# Substitutions in a minibinder against an ATP synthase subunit

The target is the ATP synthase F1 complex delta/epsilon subunit N-terminal domain-containing protein from Omnitrophica bacterium.

Target sequence: MVNAGRVMRVLILSGREVRYKGEAYQAVLPGLDGEFSVLDFHQPFLYRLRKGIVKIKATEKGRESKVFPLKDGLAGFKGNSLLILS

Starting binder sequence: MLLKAIQKAYDKYDKKRKKARKKGKKKGYSPEELDARLGAIIIEMAMKIFELMDKYSDEENNN

Structure prediction before any mutation:
Amino acid sequence: MVNAGRVMRVLILSGREVRYKGEAYQAVLPGLDGEFSVLDFHQPFLYRLRKGIVKIKATEKGRESKVFPLKDGLAGFKGNSLLILS
Amino acid sequence: MLLKAIQKAYDKYDKKRKKARKKGKKKGYSPEELDARLGAIIIEMAMKIFELMDKYSDEENNN
């Protein structure tokens, strides 16, 4: 059944500090070969992030994105949750 | 309380990373060997944090 809400949970950590905790429609991540997008119910993954910017779009129709710069990190997806460790 | 559990997990794995670095210096691990060992610890931490996110997802209160 398609989830009409079309969101995933996102948790962004910097060391011991939570930088972001909430739901998001889309996240754009700075992957090794360029930016890539993650939406709800993405396949599970663990992927290394390069220096760049994580962009979090809370709603499909919203134009504003929250941005989180990082020097490197790890992105993982599991159980409709996106985890970013930096 | 998800935040408290996450901080506890971070501290545990931070200690593991510090021990791995100290052991690497003592045994003369190459940079590649040390990176692989530290990477494994970070992956283990990520799996623990996913477990915590699932555990606390049934609660309306986060923190």
């Amino acid at each position: 059944m398609v989830n009409a809400g079309r969101v995933m949970r996102v948790l962004i950590l910097s060391g011991r500090e939570v930088r972001y905790k909430g739901e998001a429609y889309q996240a754009v991540l700075p992957g090794l070969d360029g930016e890539f997008s993650v939406l709800d119910f993405h396949q599970p993954f663990l992927y290394r992030l390069r220096k760049g910017i994580v962009k979090i779009k809370a709603t499909e129709k919203g134009r504003e994105s929250k941005v989180f710069p990082l020097k490197d990190g790890l992105a993982g997806f599991k159980g409709n949750s996106l985890l970013i460790l930096s | 309380m998800l935040l408290k559990a996450i901080q506890k997990a971070y501290d545990k794995y931070d200690k593991k990373r510090k021990k791995a670095r100290k052991k690497g210096k003592k045994k003369g691990y190459s940079p590649e060997e040390l990176d692989a060992r530290l990477g494994a610890i970070i992956i283990e931490m990520a799996m623990k944090i996913f477990e915590l996110m699932d555990k606390y997802s049934d609660e309306e209160n986060n923190n």

Every structure and every change in binding described here is a computed prediction, not a measurement.

1. The first variant combines L2->F in the binder's first helix with S57->Y in its second. L2 rests against target K21, and S57 only grazes target R9. The variant is predicted to bind better and becomes the parent, the design on which further substitutions are made. F2 adds target L11, while Y57 lies against target R9, V10 and K21, hydrogen-bonding to the backbone of V10 and G22 and, through its own backbone, to K21. The larger rings probably cover these strands more fully, though neither substitution can be credited alone.

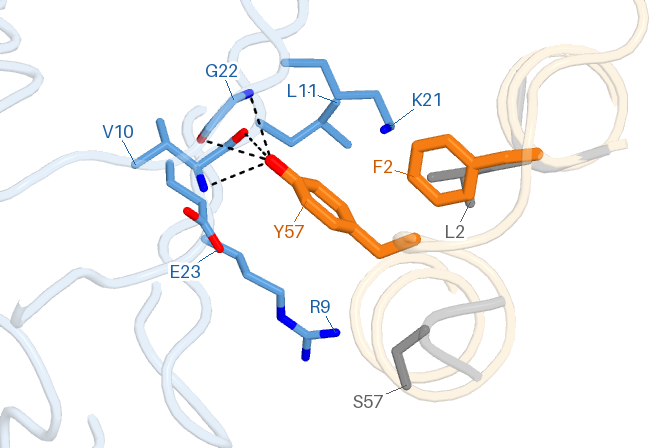
S57->Y and L2->F near target R9, V10, L11, K21 and G22, with old side chains in gray, new ones in orange and target residues in blue. Each close-up shows one of several predicted models, with close polar atoms joined by dashes; the description keeps to bonds found in a majority of the models.

2. L3->Y and Y10->W both fall in the first helix, where L3 brushes target V18 and Y10 lies against the target loop at G15 and R16. Predicted binding is essentially unchanged, and the parent stays. Y3 meets target V18 and K21, and W10 covers the same loop residues as tyrosine did. The added contact brings no evident benefit.

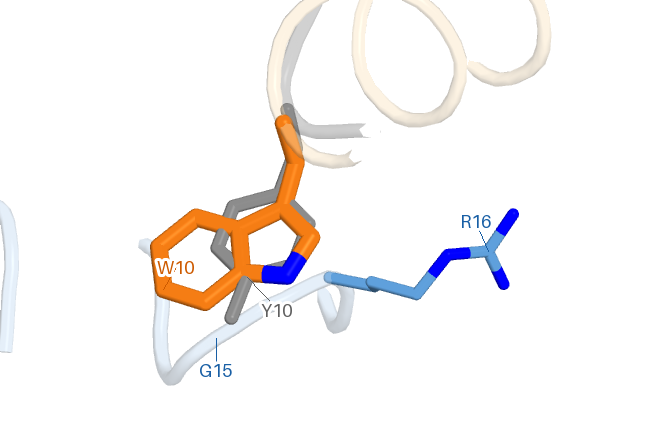
Y10->W beside target G15 and R16.

3. Q7->E alters a first-helix residue touching target R16, and Y57->P replaces the tyrosine hydrogen-bonded to target V10, K21 and G22. This variant is a poorer predicted binder and is dropped. E7 forms a salt bridge with R16, but P57 keeps only a faint contact with target R9. Proline lacks tyrosine's reach and tends to disturb helices, which plausibly outweighs anything the new charge pair offers.

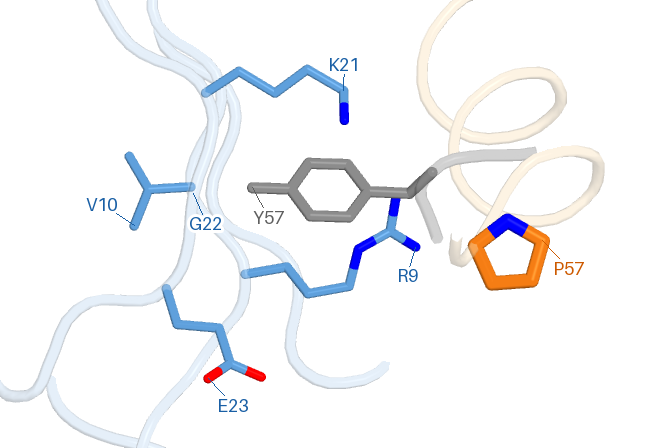
Y57->P with target R9, V10, K21 and G22.

4. M1->Q changes the binder's first residue, which precedes the helix and makes no lasting contact with the target. The variant scores about level with the parent and is not kept. Glutamine finds no partner either, as might be expected at a free chain end.

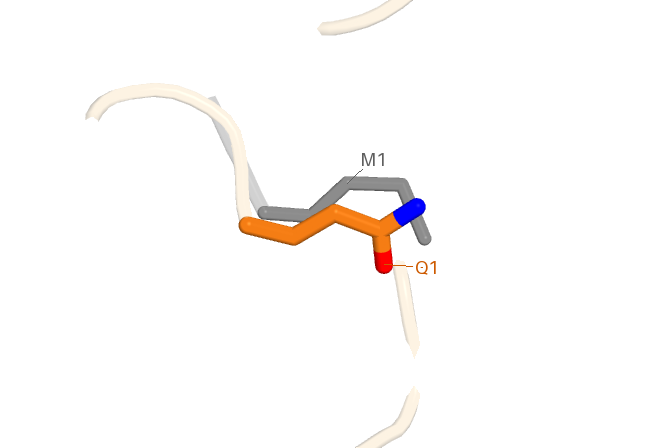
M1->Q in the binder, with no target residue near enough to draw.

5. I42->K puts a charge in the second helix, where isoleucine lightly contacts target L74 and L85. Predicted binding is about the same, so I42 remains. K42 settles against L74, and the hydrocarbon part of its side chain may be an adequate stand-in for isoleucine.

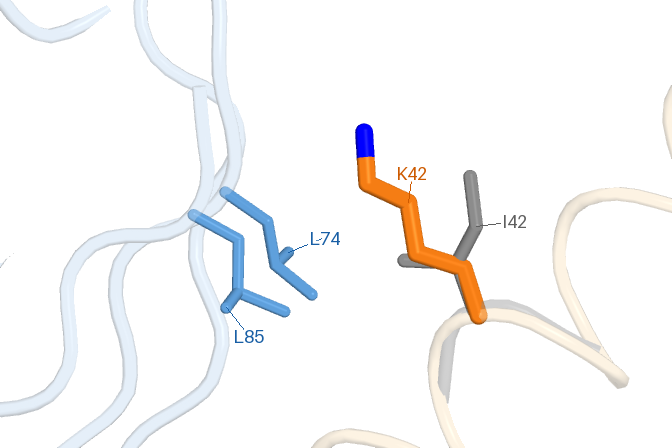
I42->K next to target L74 and L85.

6. E60->W replaces a glutamate at the end of the second helix that has no consistent partner on the target. Predicted binding is improved, and this variant is the new parent. W60 lies across target R9, L11, K21 and G22, with hydrogen bonds from its backbone to K21 and to the backbone of G22. Binder D54 gains a salt bridge with R9, while binder Y57 loses its hold on target V10 and its backbone bond to K21. The broad indole ring seems to more than repay these losses by covering leucine and the long stems of arginine and lysine.

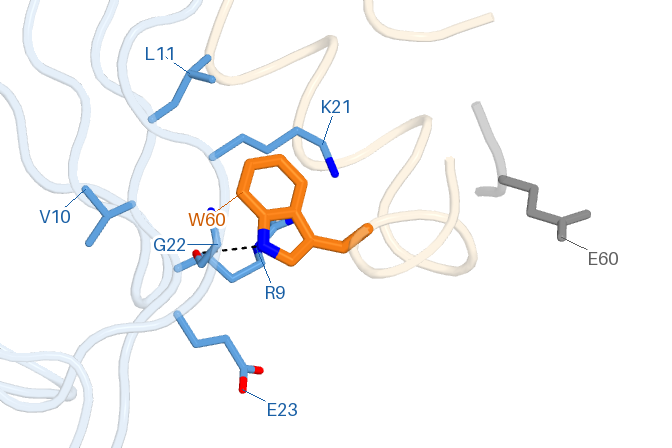
E60->W near target R9, L11, K21 and G22, with the old binder laid onto the new pose.

7. D11->P in the first helix is paired with M53->Y in the second. D11 forms a salt bridge with target R16, and M53 sits among target R9, L11 and S81, its backbone hydrogen-bonded to R9. The variant is predicted to bind far worse and is discarded. It cannot be placed reliably on the target, so there are no new contacts to interpret. Proline removes the charge and may break the helix, and tyrosine may be too bulky for methionine's place; either or both could be responsible.

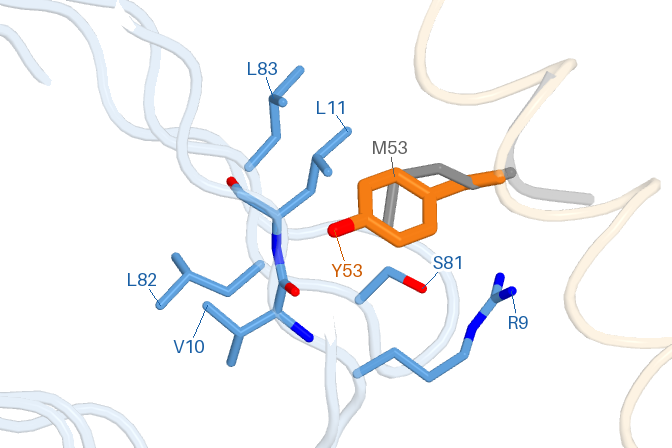
M53->Y among target R9, L11, S81 and L83, with the variant laid onto the parent's pose.

8. D35->Y and F50->L both alter the second helix. D35 makes a salt bridge with target R48, and F50 spreads over target G76, F77, K78, S81 and L83. The variant scores below the parent, which is retained. Y35 offers R48 a hydrogen bond in place of the charge pair, and L50 no longer reaches F77. Binder I43 also leaves target L46, binder D54 loses its bridge to target R9, and binder W60 its hydrogen bond to target G22. The fit appears to loosen widely, but the effects of the two substitutions cannot be separated here.

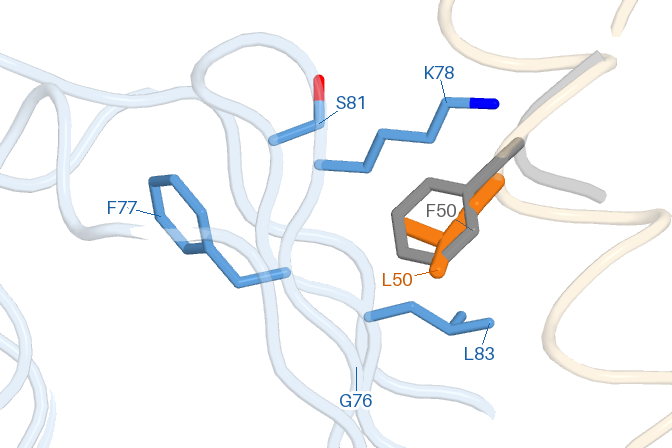
F50->L facing target G76, F77, K78, S81 and L83.

9. D11->Y and D54->P each replace an aspartate, the former salt-bridged to target R16 and the latter to target R9. Predicted binding is greatly reduced, and neither substitution is carried forward. No dependable arrangement of the complex emerges, so the cause is uncertain. Removing both charge pairs is a likely cost, as is putting proline inside the second helix.

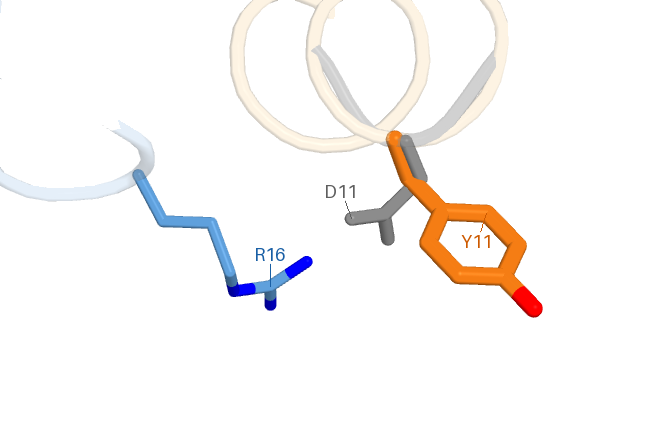
D11->Y beside target R16, with the variant superimposed on the parent's pose.

10. Q7->E now accompanies W60->P. Q7 leans on target R16, while W60 covers target R9, L11, K21 and G22. The variant is predicted to bind worse, so the parent stands. E7 again forms a salt bridge with R16, and binder Y57 recovers its earlier contacts with target V10 and K21, but P60 does not engage the target. Losing the indole is the likeliest explanation, although Q7->E has not been examined alone.

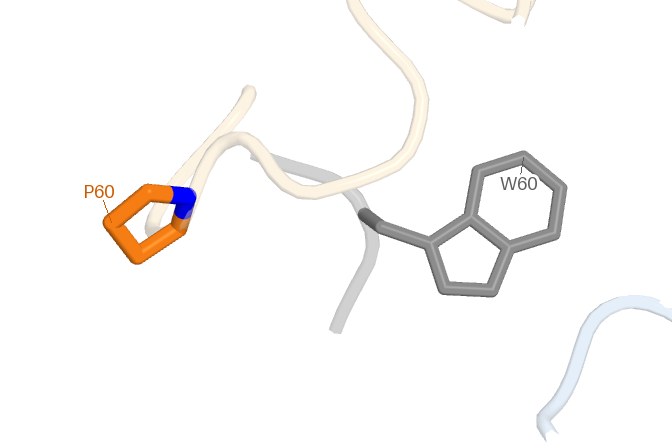
W60->P, with the old binder laid onto the new pose and no target residue close enough to draw.

11. Y10->A shortens a first-helix side chain resting on target G15 and R16, while M45->Y replaces a second-helix methionine that just reaches target L85. The result is a better predicted binder and becomes the parent. A10 only skims the loop, and Y45 makes fuller contact with L85. Binder I42 gains contact with L85 too, and binder I49 with target L13, although binder F2 leaves target L11 and binder W60 loses its hydrogen bond to target G22. Redistributing bulk may let the second helix sit closer to the target's leucines, but the gain belongs to the pair.

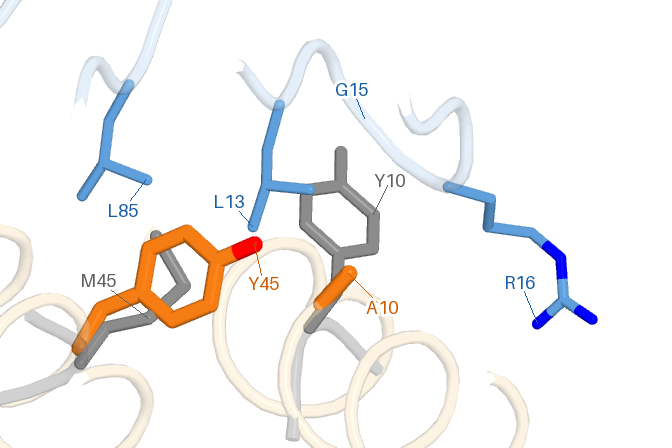
Y10->A and M45->Y with target L13, G15, R16 and L85.

12. I6->L changes the branching of a first-helix residue that rests on target L13. Predicted binding is effectively unchanged, and I6 is kept. L6 touches target L11 as well as L13, so this hydrophobic patch seems to accept either shape without rewarding the extra contact.

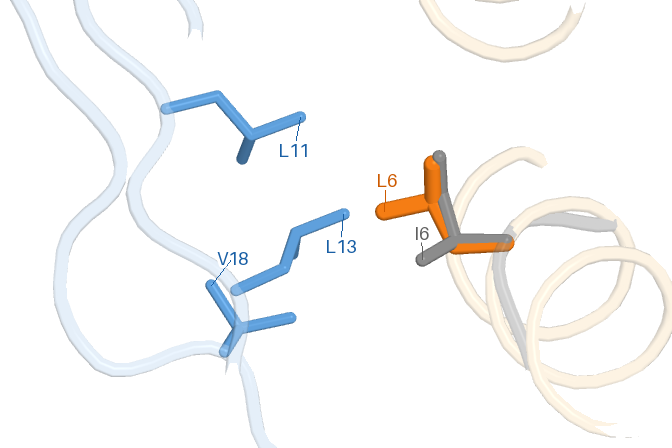
I6->L near target L11, L13 and V18.

13. M53->I replaces the second-helix methionine that contacts target R9, L11 and S81. The variant scores below the parent and is set aside. I53 retains L11 and S81 but loses both its contact and its backbone hydrogen bond with R9, and the salt bridge from binder D54 to R9 disappears. Methionine's long, flexible chain probably accommodates this arginine in a way that the shorter, branched isoleucine cannot.

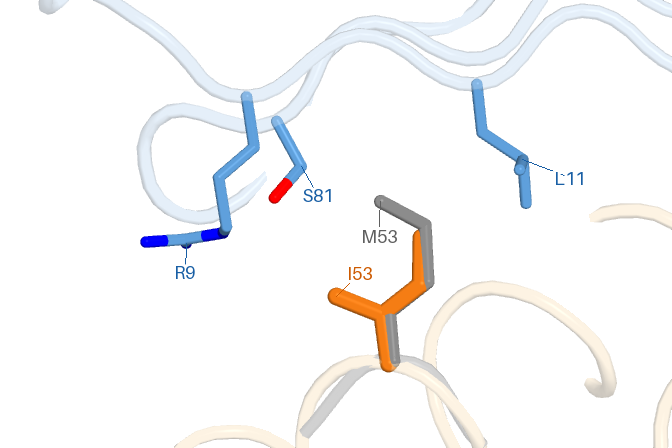
M53->I among target R9, L11 and S81.

14. F50->L is now made alone, at the ring that spans target G76, F77, K78, S81 and L83. Predicted binding is reduced, and F50 stays. L50 loses F77 and S81, binder I43 and M47 come away from target L46, and binder M53 no longer rests on target R9, though binder A10 gains contact with target R16. The flat ring appears to seat the second helix better than leucine does, which suggests that this substitution also contributes to the loss in variant 8.

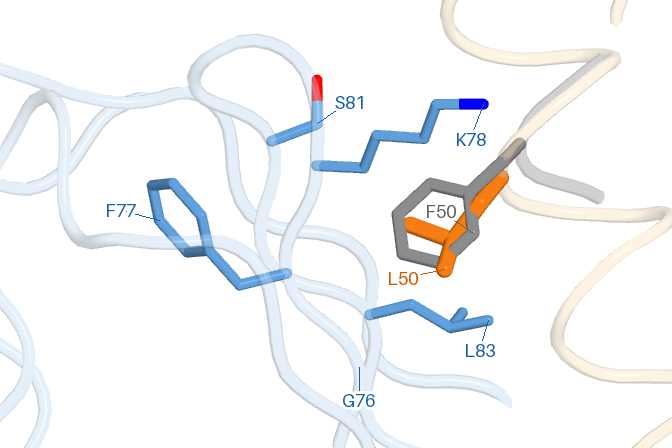
F50->L against target G76, F77, K78, S81 and L83.

15. N61->V lies in the binder's tail, where asparagine touches the target's M1. The variant is neither a better nor a poorer predicted binder, and is not adopted. V61 has no persistent target contact, and binder W60 loses its backbone hydrogen bond to target K21. These interactions near the chain end apparently contribute little.

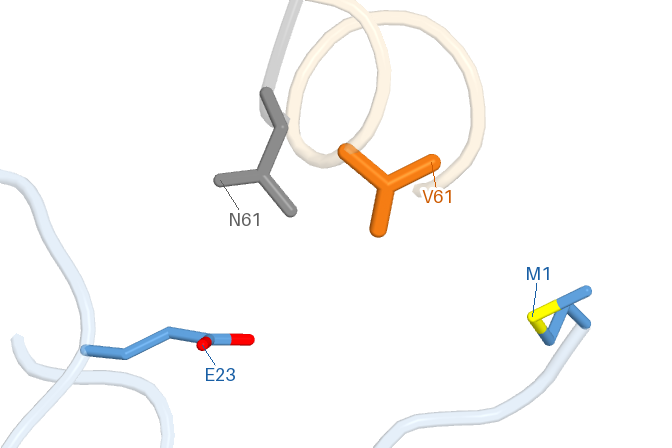
N61->V near target M1 and E23.

16. Y45->H exchanges the second-helix tyrosine lying against target L85 for a smaller, more polar ring. Predicted binding holds about steady, so the parent keeps Y45. H45 still contacts L85, binder F2 regains target L11, and binder A10 settles against target G15 and R16. Either ring seems to serve, so tyrosine's hydroxyl is unlikely to be essential.

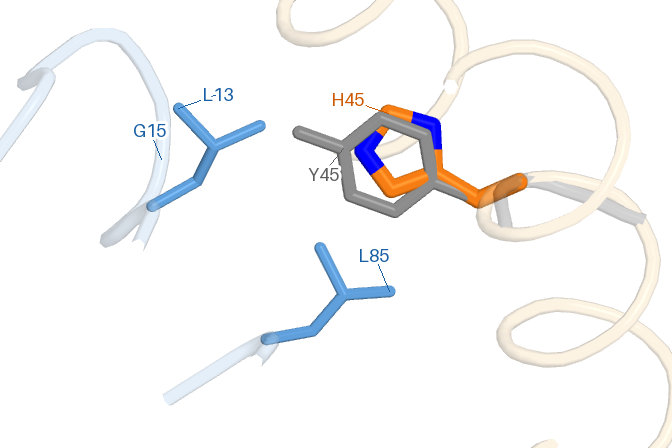
Y45->H with target L13, G15 and L85.

The best design overall is variant 11, which carries L2->F, Y10->A, M45->Y, S57->Y and E60->W. It is predicted to bind far better than the starting design, and its interface is modelled with confidence.

Final binder sequence: MFLKAIQKAADKYDKKRKKARKKGKKKGYSPEELDARLGAIIIEYAMKIFELMDKYYDEWNNN

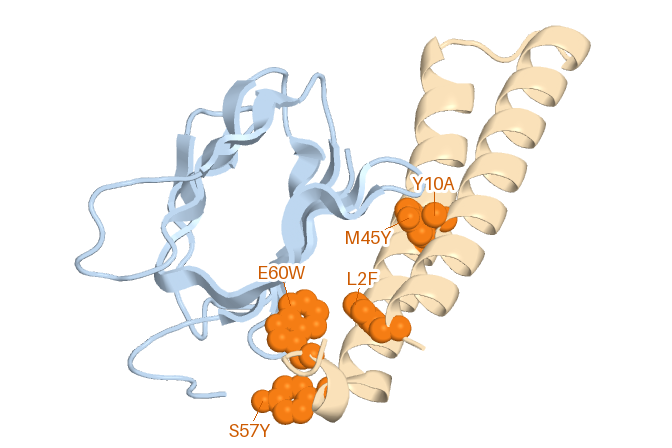
The whole final complex, with the target in pale blue, the binder in pale orange and the side chains that differ from the start as orange spheres.

Against this target, the predictions favor a helix that lays hydrophobic and aromatic side chains across the strands. The clearest preferences, each supported by a single substitution, are phenylalanine at binder position 50 over target G76 to K78, S81 and L83, flexible methionine at 53 beside target R9, and tryptophan at 60 over target R9, L11, K21 and G22. Binder F2 with Y57, and A10 with Y45, are favored as pairs, and histidine also serves at 45. Binder I6, I42, I43, M47 and I49 cover the target's leucines, with leucine tolerated at 6 and lysine at 42.

Around this core, binder D11, D35 and D54 pair with target R16, R48 and R9 respectively. The predictions favor keeping these acids, though each is replaced only alongside another substitution. They disfavor leucine at 50, isoleucine at 53 and every variant that puts proline into a helix, while the substitutions at binder positions 1 and 61 make little difference.